Side-chain changes in a minibinder for acyl carrier protein

The target is an acyl carrier protein from Phyllobacteriaceae, possibly one domain of it, with the sequence: MDPDTARQQIRDKITALAESLGNKADGLGDDDFIPQLDILDSAATMELIMWLEQTYGISIPDDDLTIENFGTINLIAGYVTKNG

The starting minibinder has 64 residues: MSKKLRIIDVLFRILVFIGYYLYYENAFKNGKITEEEFEEFEKFYKEVMAKEFKRLEEILKEPN

The two are predicted to dock like this:
């Protein structure tokens, strides 16, 4: 998977999830720390994880759920392309 | 890894698993999964949460 394509897909999904909650994600940068932005709730965060698994054909072990793997768009893209 | 970062990782996993609980609870209430499937998830959920809260307790006991 082309990492630039994965980054754009992930950005689009996070934006859509945030907007469904009434939050704005305009200008979300690839290195912005997503939990700090407070744009997703727990349900939306879980939905993102499930969407990643389905979209990239991976299974994410609970021990891999770390901010080093999922804290930014760049980190998420790196995780799913390495493991996908 | 810093104490702060380790705490953040624990809280992130807890947040994700609360989301999973809400998903599975809704799926069960809407008949999308069986009682047995929901009970299997609840067992797993309780194990993960116990692990994460124990981990958090241990981190908080450490000197800064």
């Amino acid at each position: 998977m082309d990492p630039d394509t994965a980054r754009q897909q992930i950005r689009d999904k996070i934006t859509a999830l945030a907007e469904s909650l009434g939050n704005k994600a305009d200008g979300l940068g690839d290195d912005d720390f997503i939990p700090q932005l407070d744009i997703l709730d727990s349900a939306a965060t879980m939905e993102l994880i499930m969407w990643l698994e389905q979209t990239y054909g991976i299974s994410i072990p609970d021990d891999d759920l770390t901010i080093e793997n999922f804290g930014t768009i760049n980190l998420i893209a790196g995780y799913v392309t390495k493991n996908g | 890894m810093s104490k702060k970062l380790r705490i953040i990782d624990v809280l992130f996993r807890i947040l994700v698993f609360i989301g999973y609980y809400l998903y599975y609870e809704n799926a069960f209430k809407n008949g999308k999964i069986t009682e047995e499937e929901f009970e299997e998830f609840e067992k797993f959920y309780k194990e993960v949460m116990a692990k994460e809260f124990k981990r958090l307790e241990e981190i908080l006991k450490e000197p800064n």

The site of interest on the target combines a nonpolar surface with acidic residues. One stretch runs from loop residues Leu40 and Asp41 into a helix bearing Ser42, Ala43, Thr45, Met46, Ile49 and Met50. Another comprises helical Asp62 and Asp63, loop residues Leu65 and Thr66, and helical Ile67, Glu68 and Phe70. All structures and binding outcomes here are computed predictions, not experimental measurements.

The binder has two helices and, at the outset, cannot be placed reliably on the target. Each design is made from the best one so far, called the incumbent, and compared with it. Changes are kept only when the design ranks higher.

The first design carries p.Arg13Ile in helix 1 and ranks lower than the start. A long, positively charged side chain gives way to a branched hydrocarbon, but neither version has a dependable position on the target, so contacts cannot explain the difference.

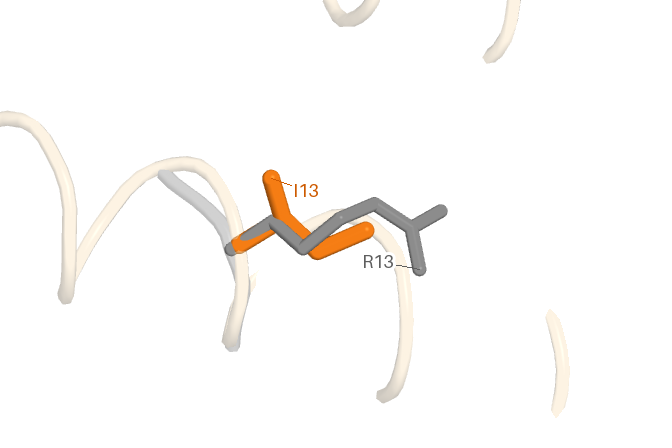
The p.Arg13Ile change, with the old binder laid onto the new pose, the old side chain gray and the new one orange; target residues, blue in close-ups, are too distant to appear here. Throughout, dashed lines are the polar contacts of just the one model drawn; the text follows the consensus of the predictions, so the two can differ.

With p.Leu5Phe + p.Phe12Tyr, predicted affinity falls. Both changes enlarge side chains on helix 1, one introducing an aromatic ring and the other a hydroxyl. The binder's placement remains uncertain, leaving no structural explanation, and the starting sequence stays the incumbent.

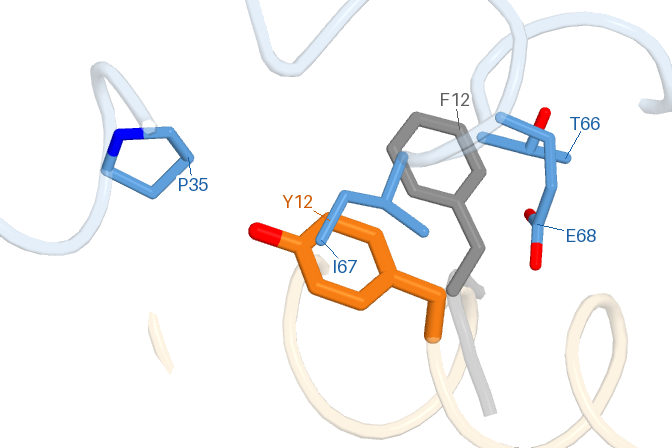
The p.Phe12Tyr change with target Pro35, Thr66, Ile67 and Glu68, the old binder laid onto the new pose.

The change p.Asp9Asn improves predicted binding and gives a new incumbent. The complex now has a defined arrangement, in which Asn9 of helix 1 rests against target Thr66 and hydrogen bonds to target Glu68 and the backbone of target Ile67. Aspartate and asparagine are nearly the same size, but the amide is neutral and can donate hydrogen bonds as well as accept them. The likely benefit is that a charge that would repel Glu68 becomes a group that can pair with it.

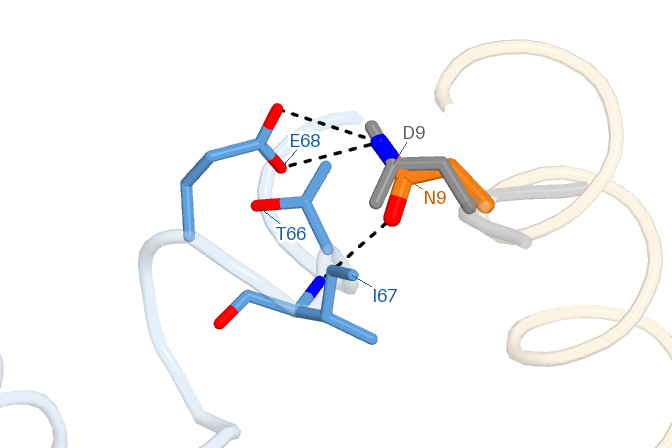
The p.Asp9Asn change beside target Thr66, Ile67 and Glu68.

The combination p.Leu5Glu + p.Arg13Glu + p.Gly19Pro ranks far lower, and the binder no longer docks reliably. In the incumbent, Leu5 lies against target Ile67 and Glu68, Arg13 contacts target Leu65 and hydrogen bonds to its backbone, and Gly19 grazes target Ser42, Ala43 and Met46. Glutamate cannot replace arginine as a hydrogen bond donor, added negative charge may be repelled by this acidic site, and proline tends to disrupt a helix. Any of these could contribute.

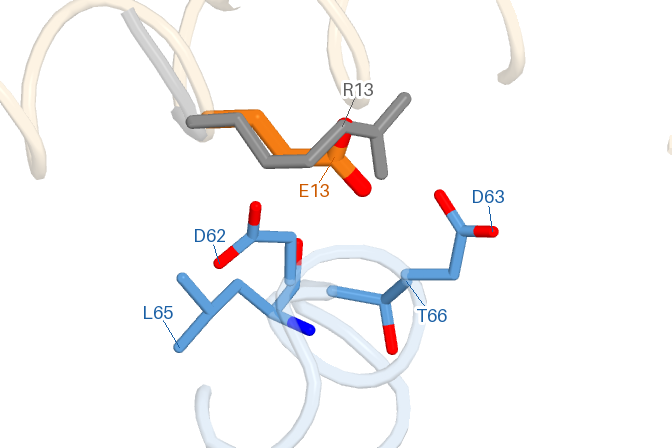
The p.Arg13Glu change with target Asp62, Asp63, Leu65 and Thr66, the variant laid onto the earlier design's pose.

Next comes p.Leu15Thr, and predicted affinity rises, so the change is kept. Both side chains sit on helix 1 against target Ser42 and Thr45, while the neighboring binder Val16 gains a contact with target Ile49. A partly polar residue may suit these hydroxyl-bearing partners better than leucine does, and may let the helix settle differently.

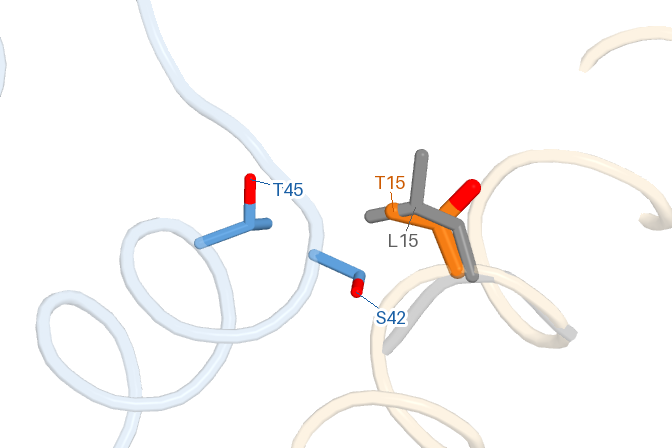
The p.Leu15Thr change next to target Ser42 and Thr45.

In helix 2, p.Leu60Lys is predicted to destabilize the complex. Neither residue has a lasting contact with the target, yet binder Thr15 loses touch with target Thr45. The effect is presumably indirect, perhaps because a charge in place of leucine disturbs packing within the binder.

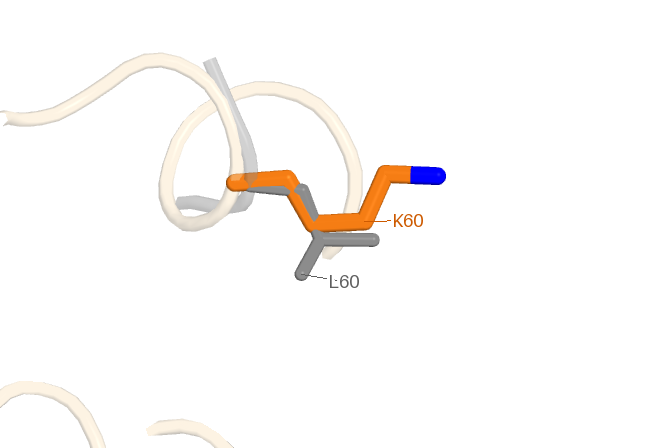
The p.Leu60Lys change, with no target residue near enough to show.

The pair p.Ile18Met + p.Arg55Glu reduces predicted binding. Ile18 of helix 1 touches target Ser42, whereas the more flexible methionine finds no regular partner. Position 55 in helix 2 has none before or after. Elsewhere, binder Arg13 loses its hydrogen bond to the target Leu65 backbone, and binder Lys51 loses its salt bridge to target Asp63. Either the lost packing or the charge reversal could be responsible.

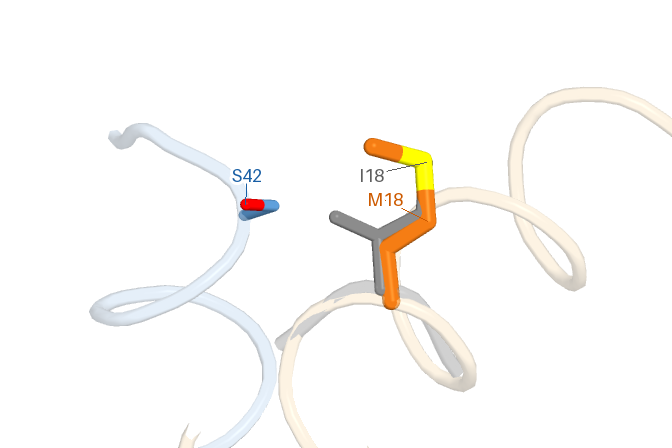
The p.Ile18Met change with target Ser42.

A design with p.Asn9Thr + p.Phe38Trp ranks lower. Thr9 preserves the contact with target Thr66 and the hydrogen bond to the Ile67 backbone, but not the bond to Glu68, possibly because its reach is shorter. Binder Leu5 and Phe12 also lose contact with target Glu68 and Thr66, respectively, although binder Met1 now meets Glu68. Position 38 in helix 2 stays off the interface, making position 9 the likelier cause, though it is not isolated here.

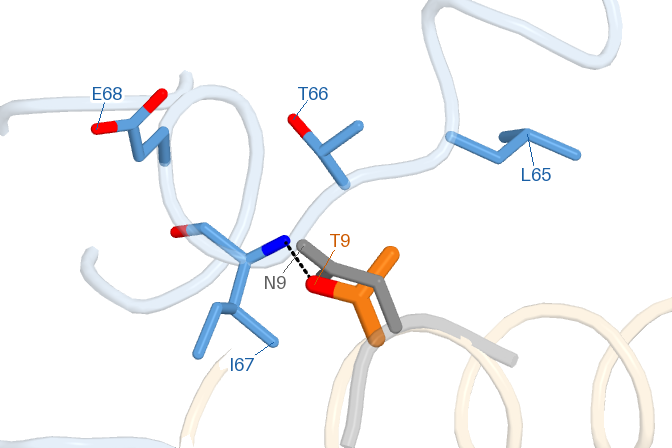
The p.Asn9Thr change among target Leu65, Thr66, Ile67 and Glu68.

Together, p.Leu5Glu + p.Phe44Tyr + p.Ile59Ala are predicted to stabilize the complex, and all three enter the incumbent. Phe44 in helix 2 only brushes target Asp62, whereas tyrosine adds a hydroxyl and hydrogen bonds to it. Glu5 looks less favorable, giving up leucine's packing against target Ile67 and Glu68 and placing a negative charge near the latter. Binder Phe12 also loses contact with target Ile67, and position 59 lies outside the interface in both forms. The new hydrogen bond may outweigh these costs, but the gain can be assigned only to the set.

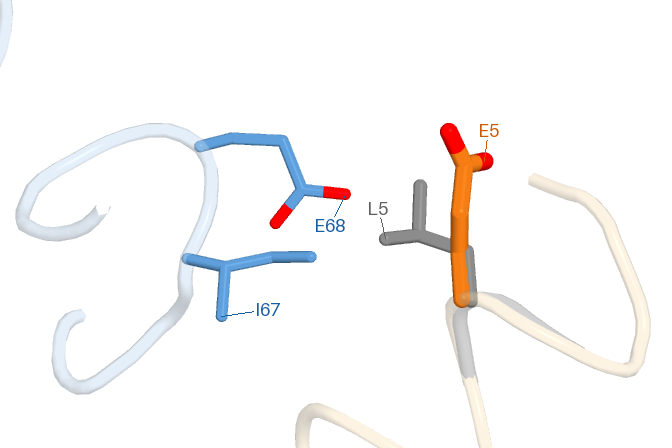
The p.Leu5Glu change beside target Ile67 and Glu68.

With p.Phe17His + p.Tyr20Leu + p.Tyr23Phe, all in helix 1, predicted binding is essentially unchanged, and the incumbent stays. His17 keeps phenylalanine's contact with target Asp62 and adds a hydrogen bond to it. Each original tyrosine, however, spans target Met46 and Met50, while Leu20 reaches only Met46 and Phe23 only Met50. A polar gain may be offsetting thinner coverage of the methionines, whose pliable side chains fit well against aromatic rings.

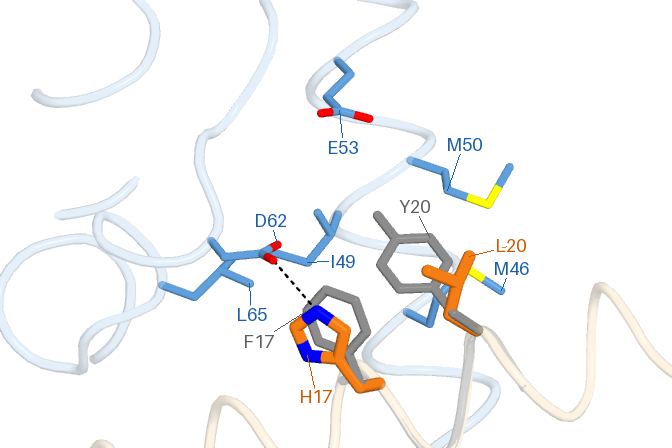
The p.Tyr20Leu and p.Phe17His changes with target Met46, Ile49, Met50, Glu53, Asp62 and Leu65.

The design carrying p.Thr15Lys + p.Phe38Trp ranks higher and becomes the incumbent. Where Thr15 touches target Ser42 and Thr45, Lys15 lies along Asp41 and Ser42, hydrogen bonds to the target Leu40 backbone, and bonds to Ser42 through its own backbone. Lysine's length and positive tip plausibly suit a loop offering backbone oxygens and an aspartate. Trp38 again has no persistent target partner, so the contacts point to Lys15, although an indirect contribution from tryptophan remains possible.

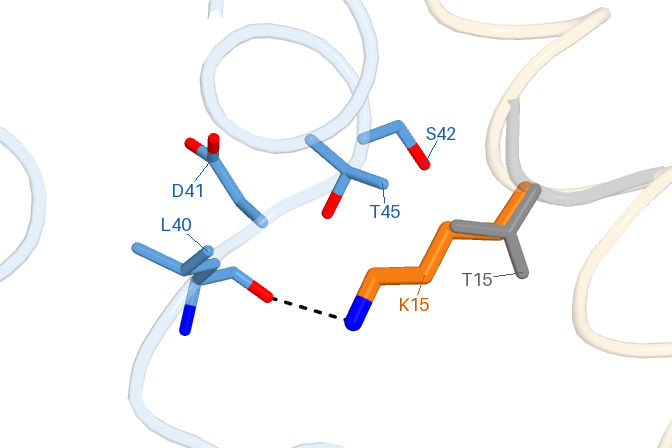
The p.Thr15Lys change with target Leu40, Asp41, Ser42 and Thr45.

Introducing p.Ile8Asp + p.Ile18His into helix 1 leaves predicted affinity about level, and neither is kept. Asp8 still touches target Ile67, though a carboxylate is a less natural partner for a hydrocarbon. His18 retains the contact with target Ser42 and adds a hydrogen bond, but the backbone of binder Lys15 loses its own bond to that serine. Binder Lys15 and Phe17 pick up contacts with target Thr45 and Leu65, respectively. The gains and losses appear to cancel.

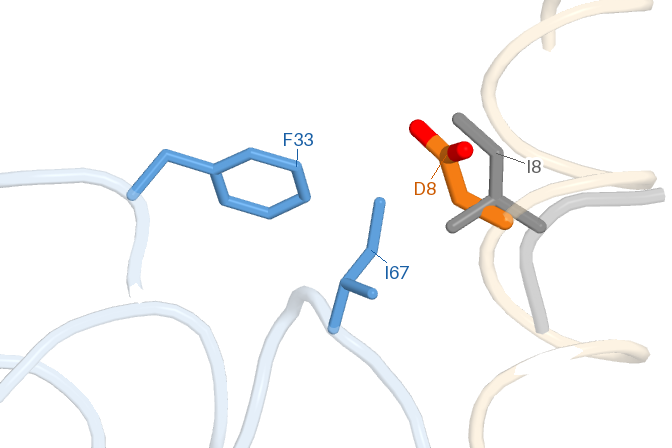
The p.Ile8Asp change near target Phe33 and Ile67.

On its own, p.Phe17Leu reduces predicted binding. The phenylalanine ring lies against target Asp62, while the smaller leucine holds no consistent contact. Binder Glu52 also comes close to the similarly charged target Asp63. Since histidine reaches Asp62 too, position 17 seems to benefit from a ring.

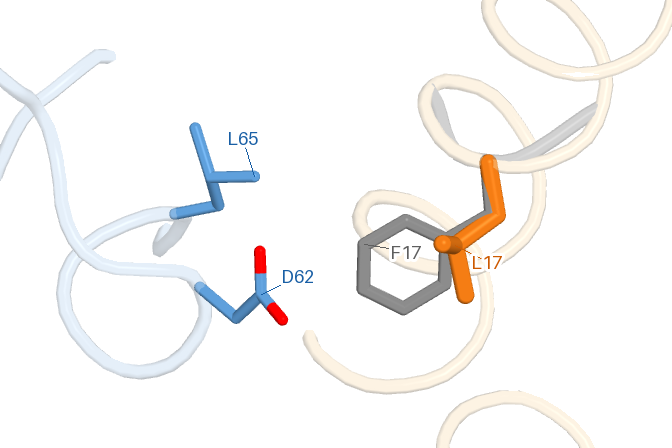
The p.Phe17Leu change with target Asp62 and Leu65.

For p.Lys15Thr + p.Ile18His + p.Lys51Arg, predicted affinity falls. Thr15 keeps only its packing against target Ser42, giving up the Asp41 contact and the hydrogen bonds made by Lys15. His18 again bonds to Ser42, and binder Phe17 gains contact with target Leu65. In helix 2, Arg51 moves the salt bridge from target Asp63 to Asp62, against which it also rests. The result fits a preference for lysine at position 15, but the relocated salt bridge may matter as well.

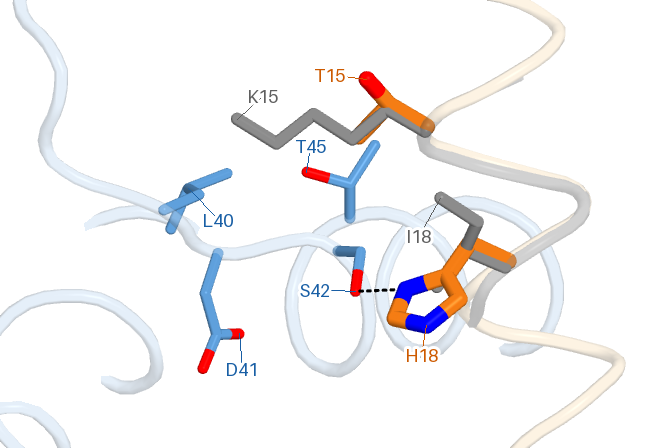
The p.Lys15Thr and p.Ile18His changes with target Leu40, Asp41, Ser42 and Thr45.

The change p.Lys32Leu makes no appreciable difference to predicted binding and is not retained. This position lies in the loop between the binder's helices, and neither side chain engages the target, which probably explains why removing the charge matters so little.

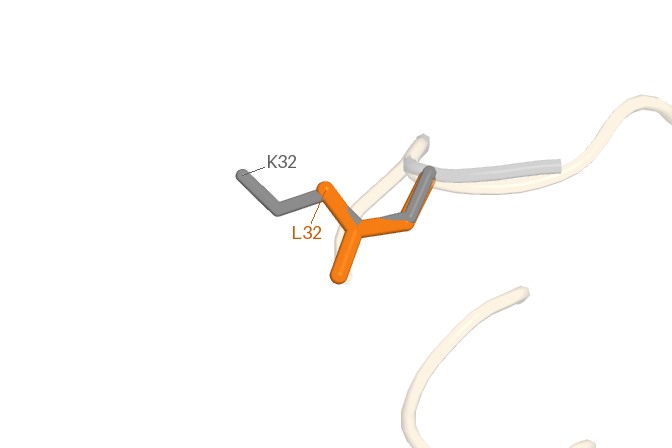
The p.Lys32Leu change, with no target residue within drawing range.

A design with p.Thr34Ser ranks about level with the incumbent, which stays in place. The change removes a methyl group and keeps a hydroxyl in the same loop, with no sustained target contact before or after.

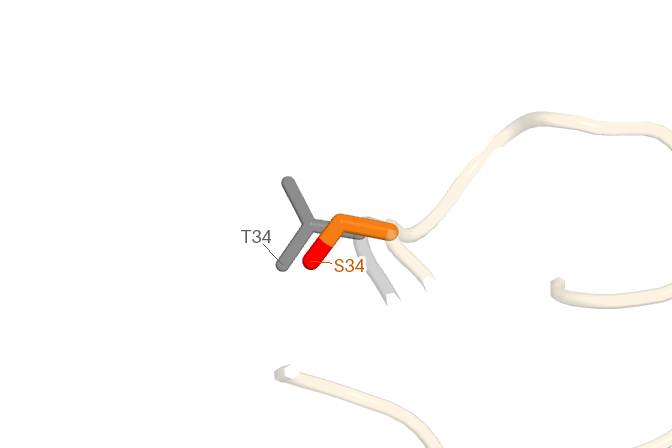
The p.Thr34Ser change, with no target residue close enough to appear.

With p.Asn9Leu, predicted affinity falls sharply, and the binder loses its defined placement. Leucine is similar in size to asparagine, but its side chain cannot hydrogen bond to target Glu68 or the Ile67 backbone. Taken with the aspartate and threonine designs, this suggests that position 9 needs a polar group of suitable reach, and that merely lacking a negative charge is not enough.

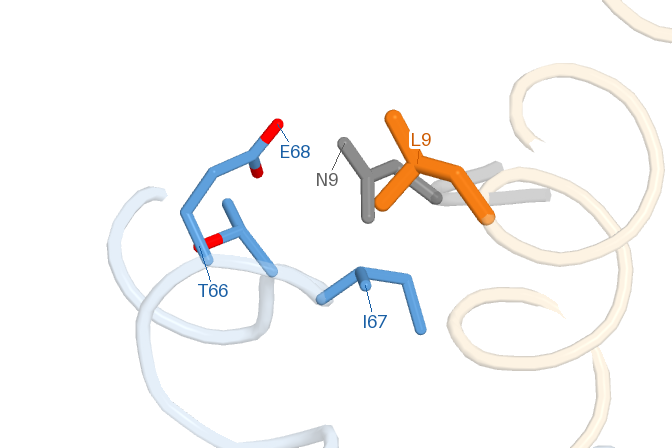
The p.Asn9Leu change beside target Thr66, Ile67 and Glu68.

The best design overall carries p.Leu5Glu + p.Asp9Asn + p.Leu15Lys + p.Phe38Trp + p.Phe44Tyr + p.Ile59Ala relative to the start. It ranks far higher than the starting binder, and its interface is predicted with confidence. Its sequence is: MSKKERIINVLFRIKVFIGYYLYYENAFKNGKITEEEWEEFEKYYKEVMAKEFKRLEEALKEPN

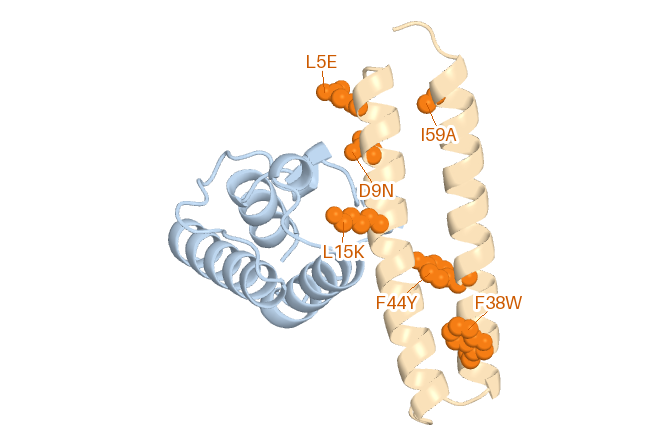
The whole final complex, with the target pale blue, the binder pale orange and side chains that differ from the start as orange spheres.

The predictions favor a binder whose first helix combines specific hydrogen bonds with nonpolar packing. The clearest preference is for asparagine at position 9, facing target Thr66, Ile67 and Glu68. Lysine appears best among the residues tried at position 15, where it reaches the target loop at Leu40 and Asp41, and a ring at position 17 maintains contact with target Asp62. Binder Arg13 adds a hydrogen bond to the target Leu65 backbone.

The surrounding packing is seen in the modelled complex but is not tested one residue at a time. Binder Ile8 meets target Ile67, Phe12 lies against target Leu65, Thr66 and Phe70, and Val16 touches target Ile49 and Leu65. Binder Ile18 rests on target Ser42, Tyr20 covers target Met46 and Met50, and Tyr23 joins it on Met46. Helix 2 complements the target's acids, with Tyr44 hydrogen bonding to Asp62 and both Lys51 and Arg55 forming salt bridges to Asp63.

The predictions disfavor aspartate or leucine at binder position 9, leucine at 15 or 17, and lysine in place of Leu60, even though that residue is outside the interface. Threonine at 9, methionine at 18, proline at 19 and glutamate at 13 or 55 also warrant caution, although each appears only alongside other changes. For the same reason, Glu5 is best regarded as tolerated near target Glu68, with no evidence that it helps by itself.